Biochemist: The target is a DUF1871 family protein from Haemophilus, possibly one domain of it: MEINEIRTIFLKYWDPILIGDNELLIDEYDNYVNSMFGYLKRDNIDIDDIVDLLILFENEMGVETDLYTKRNVASKLIK

The starting design is a 69-residue minibinder: SEEARERRIVNARLARRLFPRIRFLKAKEPGSEAYDVLFERAEELLERIKETGDPELAEEFVEVYRQMR

In silico complex, binder last:
Amino acid sequence: MEINEIRTIFLKYWDPILIGDNELLIDEYDNYVNSMFGYLKRDNIDIDDIVDLLILFENEMGVETDLYTKRNVASKLIK
Amino acid sequence: SEEARERRIVNARLARRLFPRIRFLKAKEPGSEAYDVLFERAEELLERIKETGDPELAEEFVEVYRQMR
């Protein structure tokens, strides 16, 4: 899974502050994209592991998305 | 044009969505004069962008946000 693929998934399907449709902020989540890129290199990562990381990111930002949103994002990242 | 009208709508929406983030960032730095100045500017920009959708003001608003994050 490449950086650009993760960025696209985050902007389209995660987007917790709802700015993913604005070209001025396409790099807004890039710190999290880079962290996820490194995390996905681990062996035996499942959907729940990725959801836990997204929760950590959301806590840092002071936001919260539905569990189903995070699980949907996680499923796209594992594929 | 329709493209310009749509861009103004998108800009107004961006400002509304980013302003809560700006408020959150200011709250994390209580007593910061620099953040107080940036927040005051963001408040002024928000009102003007909500009325006009001005693309130059929207770019300045994003710059204010980037200086705070």

How does it sit?

Structural biologist: Structures and effects here are all computed, judged by a predicted interface score with no lab measurement. The binder lays helices 1 and 3 against a target loop running from Ile17 to Asp27, and nearby helical residues. Binder Leu14, Leu18 and Val62 cover target Ile19, Leu24 and Leu25, while binder Arg21 and Phe24 meet target Met61. Binder Arg7, Arg13, Arg66 and Arg69 form salt bridges with target Glu23, Asp21, Asp27 and Glu28, respectively.

Biochemist: What do R17K and E59M do to the binder?

Structural biologist: That mutant is inferior by the score, so the start remains our baseline. Binder Arg17 packed against target Leu18 and hydrogen-bonded to its backbone, and binder Glu59 rested on target Leu24. The mutant has no reliable placement, so its contacts can't explain the loss.

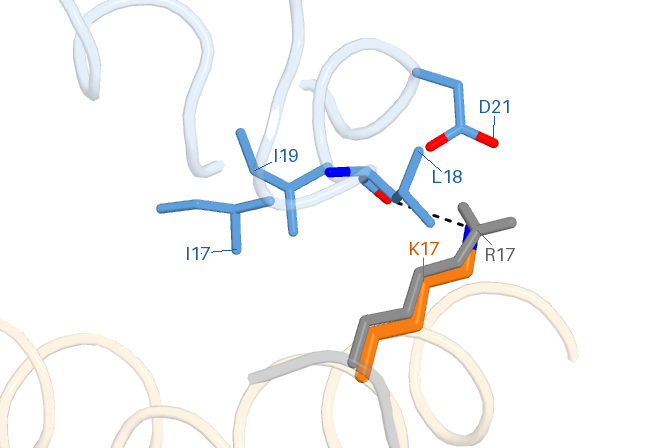
R17K near target Ile17, Leu18, Ile19 and Asp21, with the old side chain gray, the new one orange and target residues blue. Here and below, any dashes link polar atoms that lie close in one sampled model; the text counts only contacts that most of the models share.

Biochemist: And R13K with R17D?

Structural biologist: The score rates it inferior, and its docking is uncertain. Binder Arg13 paired with target Asp21. An aspartate at nearby position 17 might repel that acid, but neither mutation is isolated.

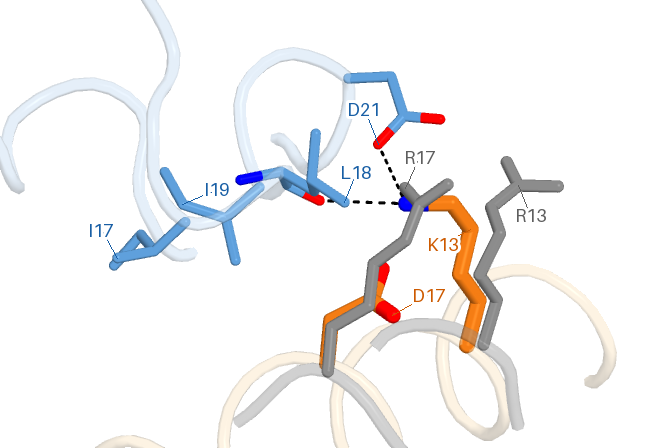
R13K and R17D beside target Leu18, Ile19 and Asp21.

Biochemist: What about A58F, in helix 3?

Structural biologist: It is superior by the score and becomes the baseline. Binder Ala58 only grazed target Leu24, whereas the ring packs against both Leu24 and Asn22. Filling that space probably outweighs the lost contacts of binder Leu14 with target Ile19 and binder Glu59 with target Leu24.

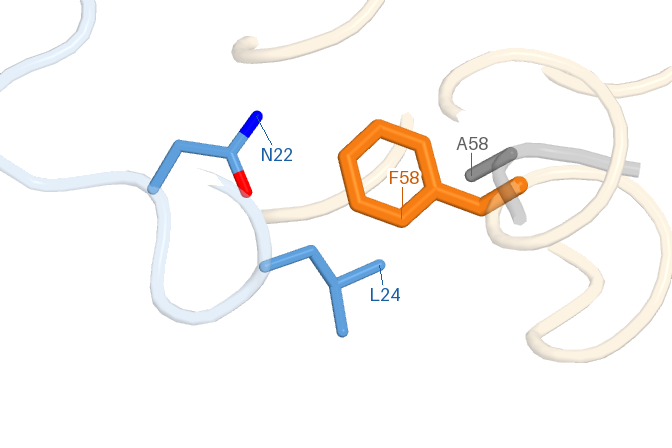
A58F beside target Asn22 and Leu24.

Biochemist: Suppose we add L14R, Y65H and R69N.

Structural biologist: The result is far inferior, with no dependable pose. Binder Leu14 lay against target Asn22, Tyr65 against target Leu25 and Glu28, and Arg69 against Glu28. Disturbing both polar partners of Glu28 may hurt, as may a charge at 14.

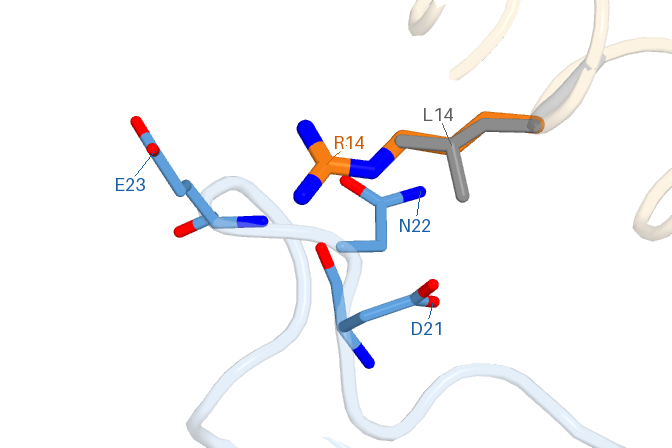
L14R near target Asp21, Asn22 and Glu23, with the mutant laid onto the earlier pose.

Biochemist: How about L14V with R17N?

Structural biologist: Far inferior by the score. Binder Val14 keeps target Asn22 and adds Ile19. Binder Asn17 still packs against target Leu18 and bonds to its backbone, but lacks the salt bridge Arg17 makes to target Asp21 in this baseline. That loss may matter, along with binder Leu18 leaving target Leu25.

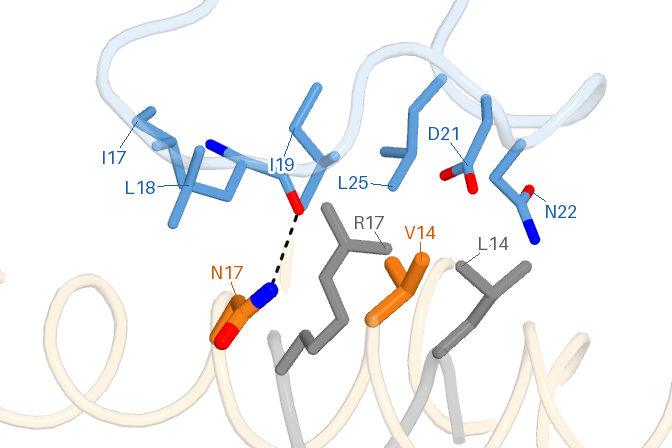
L14V and R17N among target Leu18, Ile19, Asp21, Asn22 and Leu25.

Biochemist: And V10N, L14V and R17N together?

Structural biologist: This one is superior, and all three carry forward. It differs from the previous mutant only at 10, so Asn10 makes the difference in this setting. Binder Val10 had no stable contact, but asparagine hydrogen-bonds to target Asp21 and Asn22, and binder Asn11 now bonds to Asn22 too. An amide both donates and accepts hydrogen bonds, which seems to suit this polar stretch.

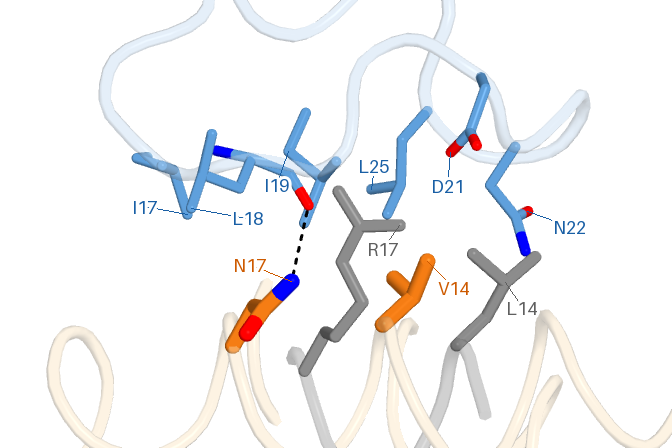
L14V and R17N in the mutant that also carries V10N, near target Leu18, Ile19, Asp21 and Asn22.

Biochemist: What happens with N10K?

Structural biologist: By the score it is far inferior. Lysine lies against target Asp21 and bonds to its backbone, but binder positions 10 and 11 both lose their bonds to target Asn22. A positive charge near the acid apparently can't replace that network.

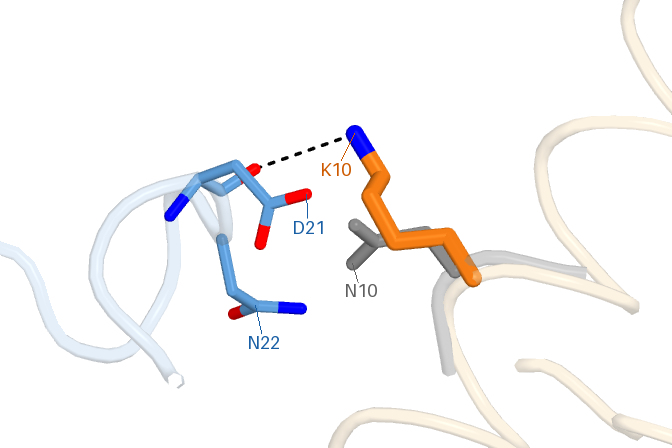
N10K beside target Asp21 and Asn22.

Biochemist: Take N11K, R21K and R69A.

Structural biologist: They give a far inferior mutant that can't be placed with confidence. Binder Asn11 bonded to target Asn22, and Arg69 paired with target Glu28. Binder Arg21 packed against target Ile17 and Met61 and bonded to Met61's backbone. Any of these could account for the drop.

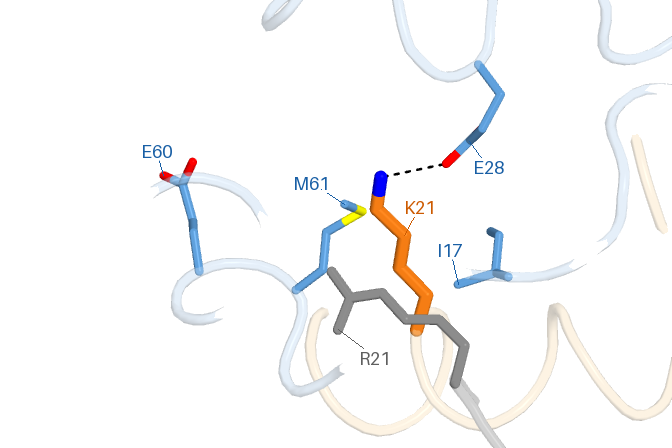
R21K with target Ile17, Glu28, Glu60 and Met61.

Biochemist: What does R66W do?

Structural biologist: It scores as inferior. Binder Arg66 made a salt bridge to target Asp27 and a hydrogen bond to the backbone of target Leu24. Tryptophan makes neither and only brushes Leu24 and Leu25, so its bulk seems to buy little.

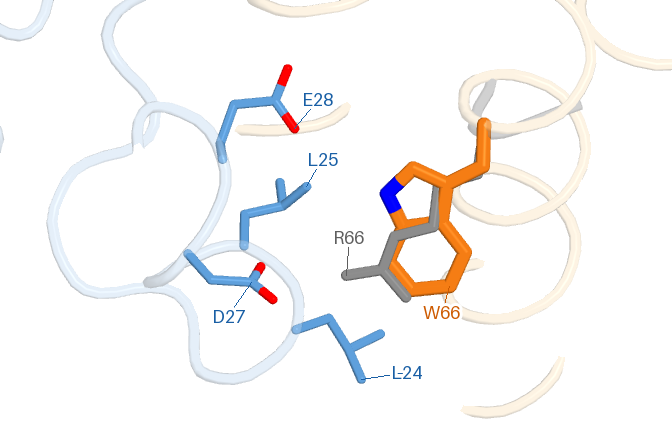
R66W near target Leu24, Leu25, Asp27 and Glu28.

Biochemist: And R21Q plus Y65I?

Structural biologist: Far inferior, and the pose is unresolved. Glutamine has less reach than the arginine that met target Ile17 and Met61, and isoleucine lacks the hydroxyl binder Tyr65 offered target Glu28. Either could be responsible.

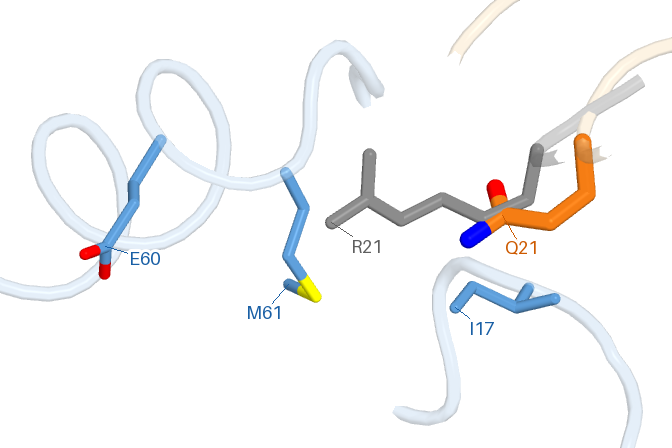
R21Q near target Ile17, Glu60 and Met61, with the mutant laid onto the earlier pose.

Biochemist: How does F58L fare?

Structural biologist: The score calls it inferior. Leucine keeps target Leu24 but misses Asn22, and binder Asn17 stops packing against target Leu18. New contacts from binder Arg13 to that leucine's backbone and binder Glu59 to target Leu24 apparently don't compensate.

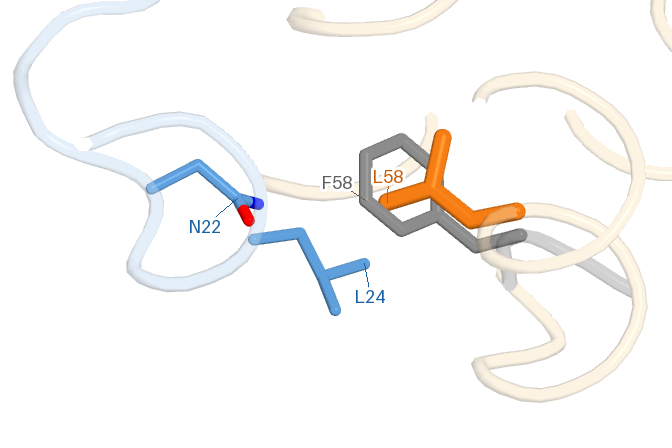
F58L beside target Asn22 and Leu24.

Biochemist: What of N11Q, E59R and Y65N?

Structural biologist: Together they are far inferior, and the binder shifts. Gln11 loses the bond to target Asn22, Arg59 finds no lasting partner, and Asn65 gives up target Glu28, just skimming Leu25. Binder Arg21 also loses target Ile17 and its backbone bond to Met61, so the disruption spreads beyond the mutated sites.

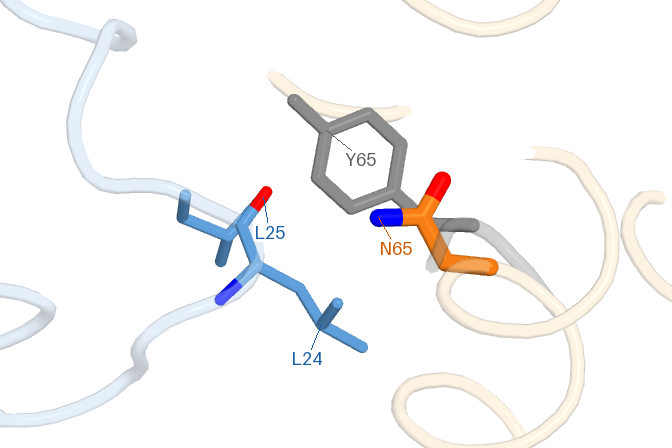
Y65N near target Leu24 and Leu25, with the old binder laid onto the new pose.

Biochemist: And N11Y with F58L?

Structural biologist: That pair is far inferior, a larger drop than F58L alone. Binder Leu58 again contacts only target Leu24, while Tyr11 hardly reaches target Asn22. The extra cost plausibly comes from losing Asn11's hydrogen bond.

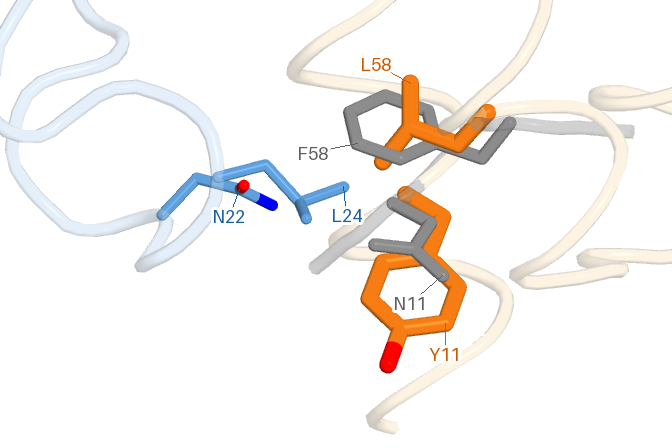
N11Y and F58L beside target Asn22 and Leu24.

Biochemist: What about N10F?

Structural biologist: It comes out far inferior, without a trustworthy pose. A phenyl ring can't make binder Asn10's hydrogen bonds to target Asp21 and Asn22, which is the likely reason.

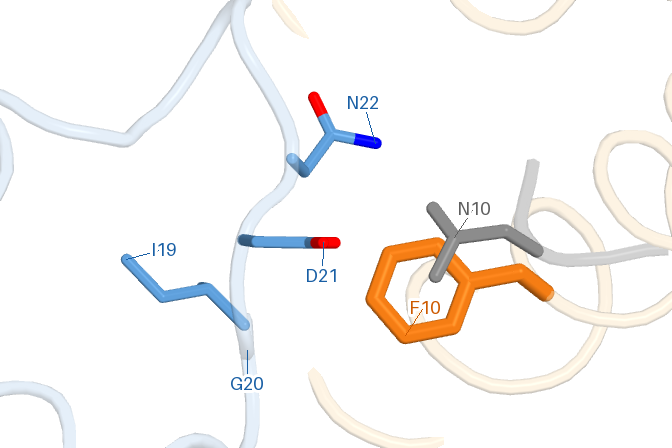
N10F near target Ile19, Gly20, Asp21 and Asn22.

Biochemist: And F19W with F58M?

Structural biologist: Superior by the score, so both join the baseline. Binder position 19 has no persistent target contact before or after. Met58 keeps target Leu24 but loses Asn22, while binder Leu18, Glu59 and Arg69 gain packing against target Ile19, Leu24 and Glu28, respectively. Flexible methionine or an indirect effect of tryptophan may help the helices settle. Leu58 also contacted only Leu24 and was inferior, so the contacts at 58 don't explain the gain.

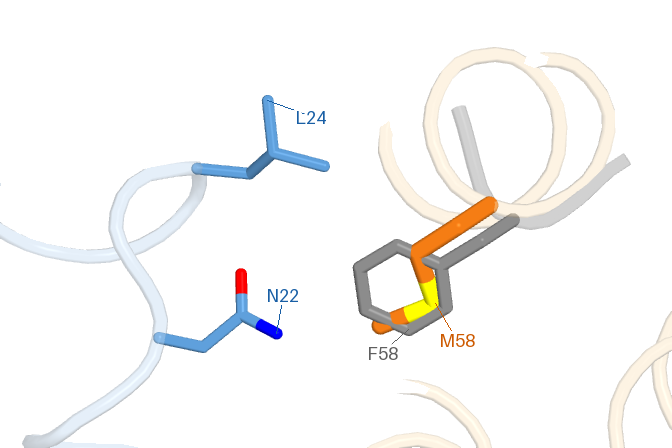
F58M beside target Asn22 and Leu24.

Biochemist: What does N11T do?

Structural biologist: The mutant is inferior. Binder Thr11 is polar but perhaps too short to reach target Asn22, and that hydrogen bond disappears. Binder Leu18 also loses its packing against target Ile19.

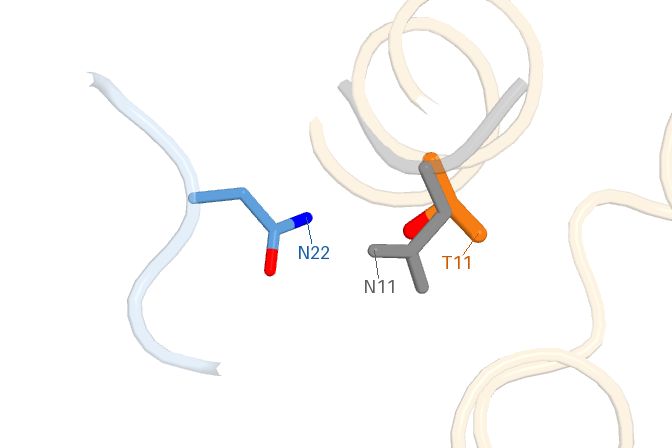
N11T beside target Asn22.

Biochemist: How about N10S, R21E and E59N?

Structural biologist: The score puts them far inferior, and no clear binding mode emerges. They alter the binder's partners for target Asp21 and Asn22, Ile17 and Met61, and Leu24 all at once. Glutamate at 21 might also repel nearby target Glu60.

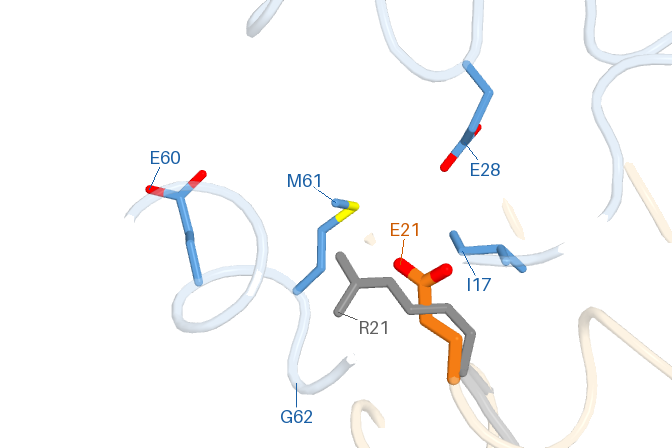
R21E near target Ile17, Glu60, Met61 and Gly62, with the mutant laid onto the earlier pose.

Biochemist: And R13E with M58A?

Structural biologist: Far inferior by the score. Binder Glu13 loses the salt bridge and puts a like charge near target Asp21, while Ala58 scarcely meets target Leu24, which methionine covered. Both probably contribute, though their shares are unknown.

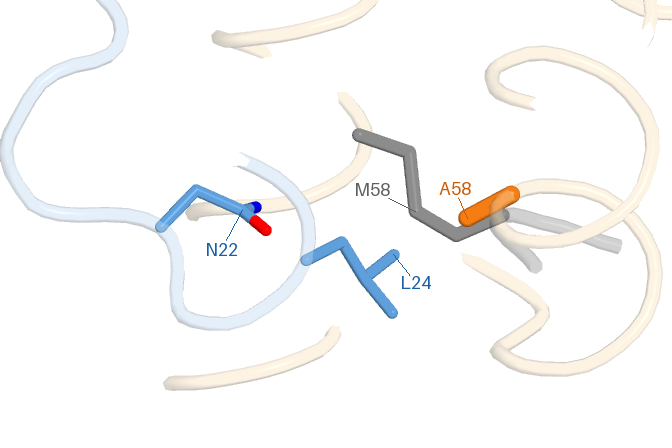
M58A beside target Asn22 and Leu24.

Biochemist: Which design comes out best overall?

Structural biologist: The one carrying V10N, L14V, R17N, F19W and A58M relative to the start. It is far superior by the score, with a confidently predicted interface.

Its sequence is: SEEARERRINNARVARNLWPRIRFLKAKEPGSEAYDVLFERAEELLERIKETGDPELMEEFVEVYRQMR

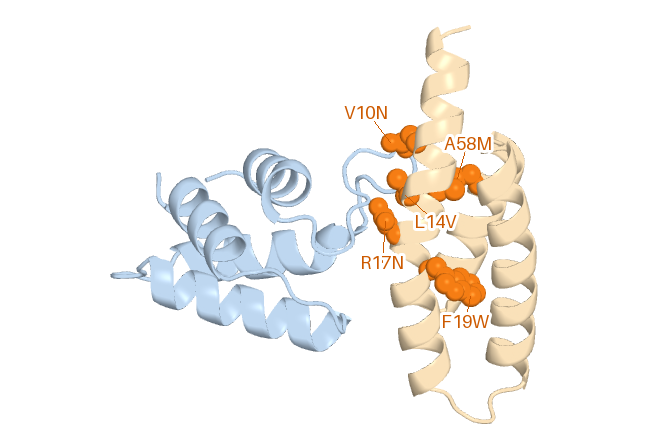
The final complex, with the target pale blue, the binder pale orange and side chains that differ from the start as orange spheres.

Biochemist: So what does this target want from a binder?

Structural biologist: The predictions favor asparagines at binder positions 10 and 11, hydrogen-bonding to target Asn22 and, from 10, Asp21. Val14 and Asn17 fit the neighboring loop, but were favored only alongside Asn10.

They also favor a substantial nonpolar side chain at 58 over target Leu24: phenylalanine rather than alanine or leucine, or methionine together with Trp19. Binder Leu18, Phe24 and Val62 supply further packing, though they were never varied.

Around that, they favor arginines facing the target's acids, most clearly Arg66 at Asp27. Binder Arg13 at target Asp21, Arg21 at Met61, and Tyr65 and Arg69 at Glu28 look worth keeping, though each was changed only in combination.

For predicted binding, avoid lysine or phenylalanine at 10, threonine or tyrosine at 11, and tryptophan at 66, and be wary of acidic residues at 13, 17 and 21, facing a target that is already acidic.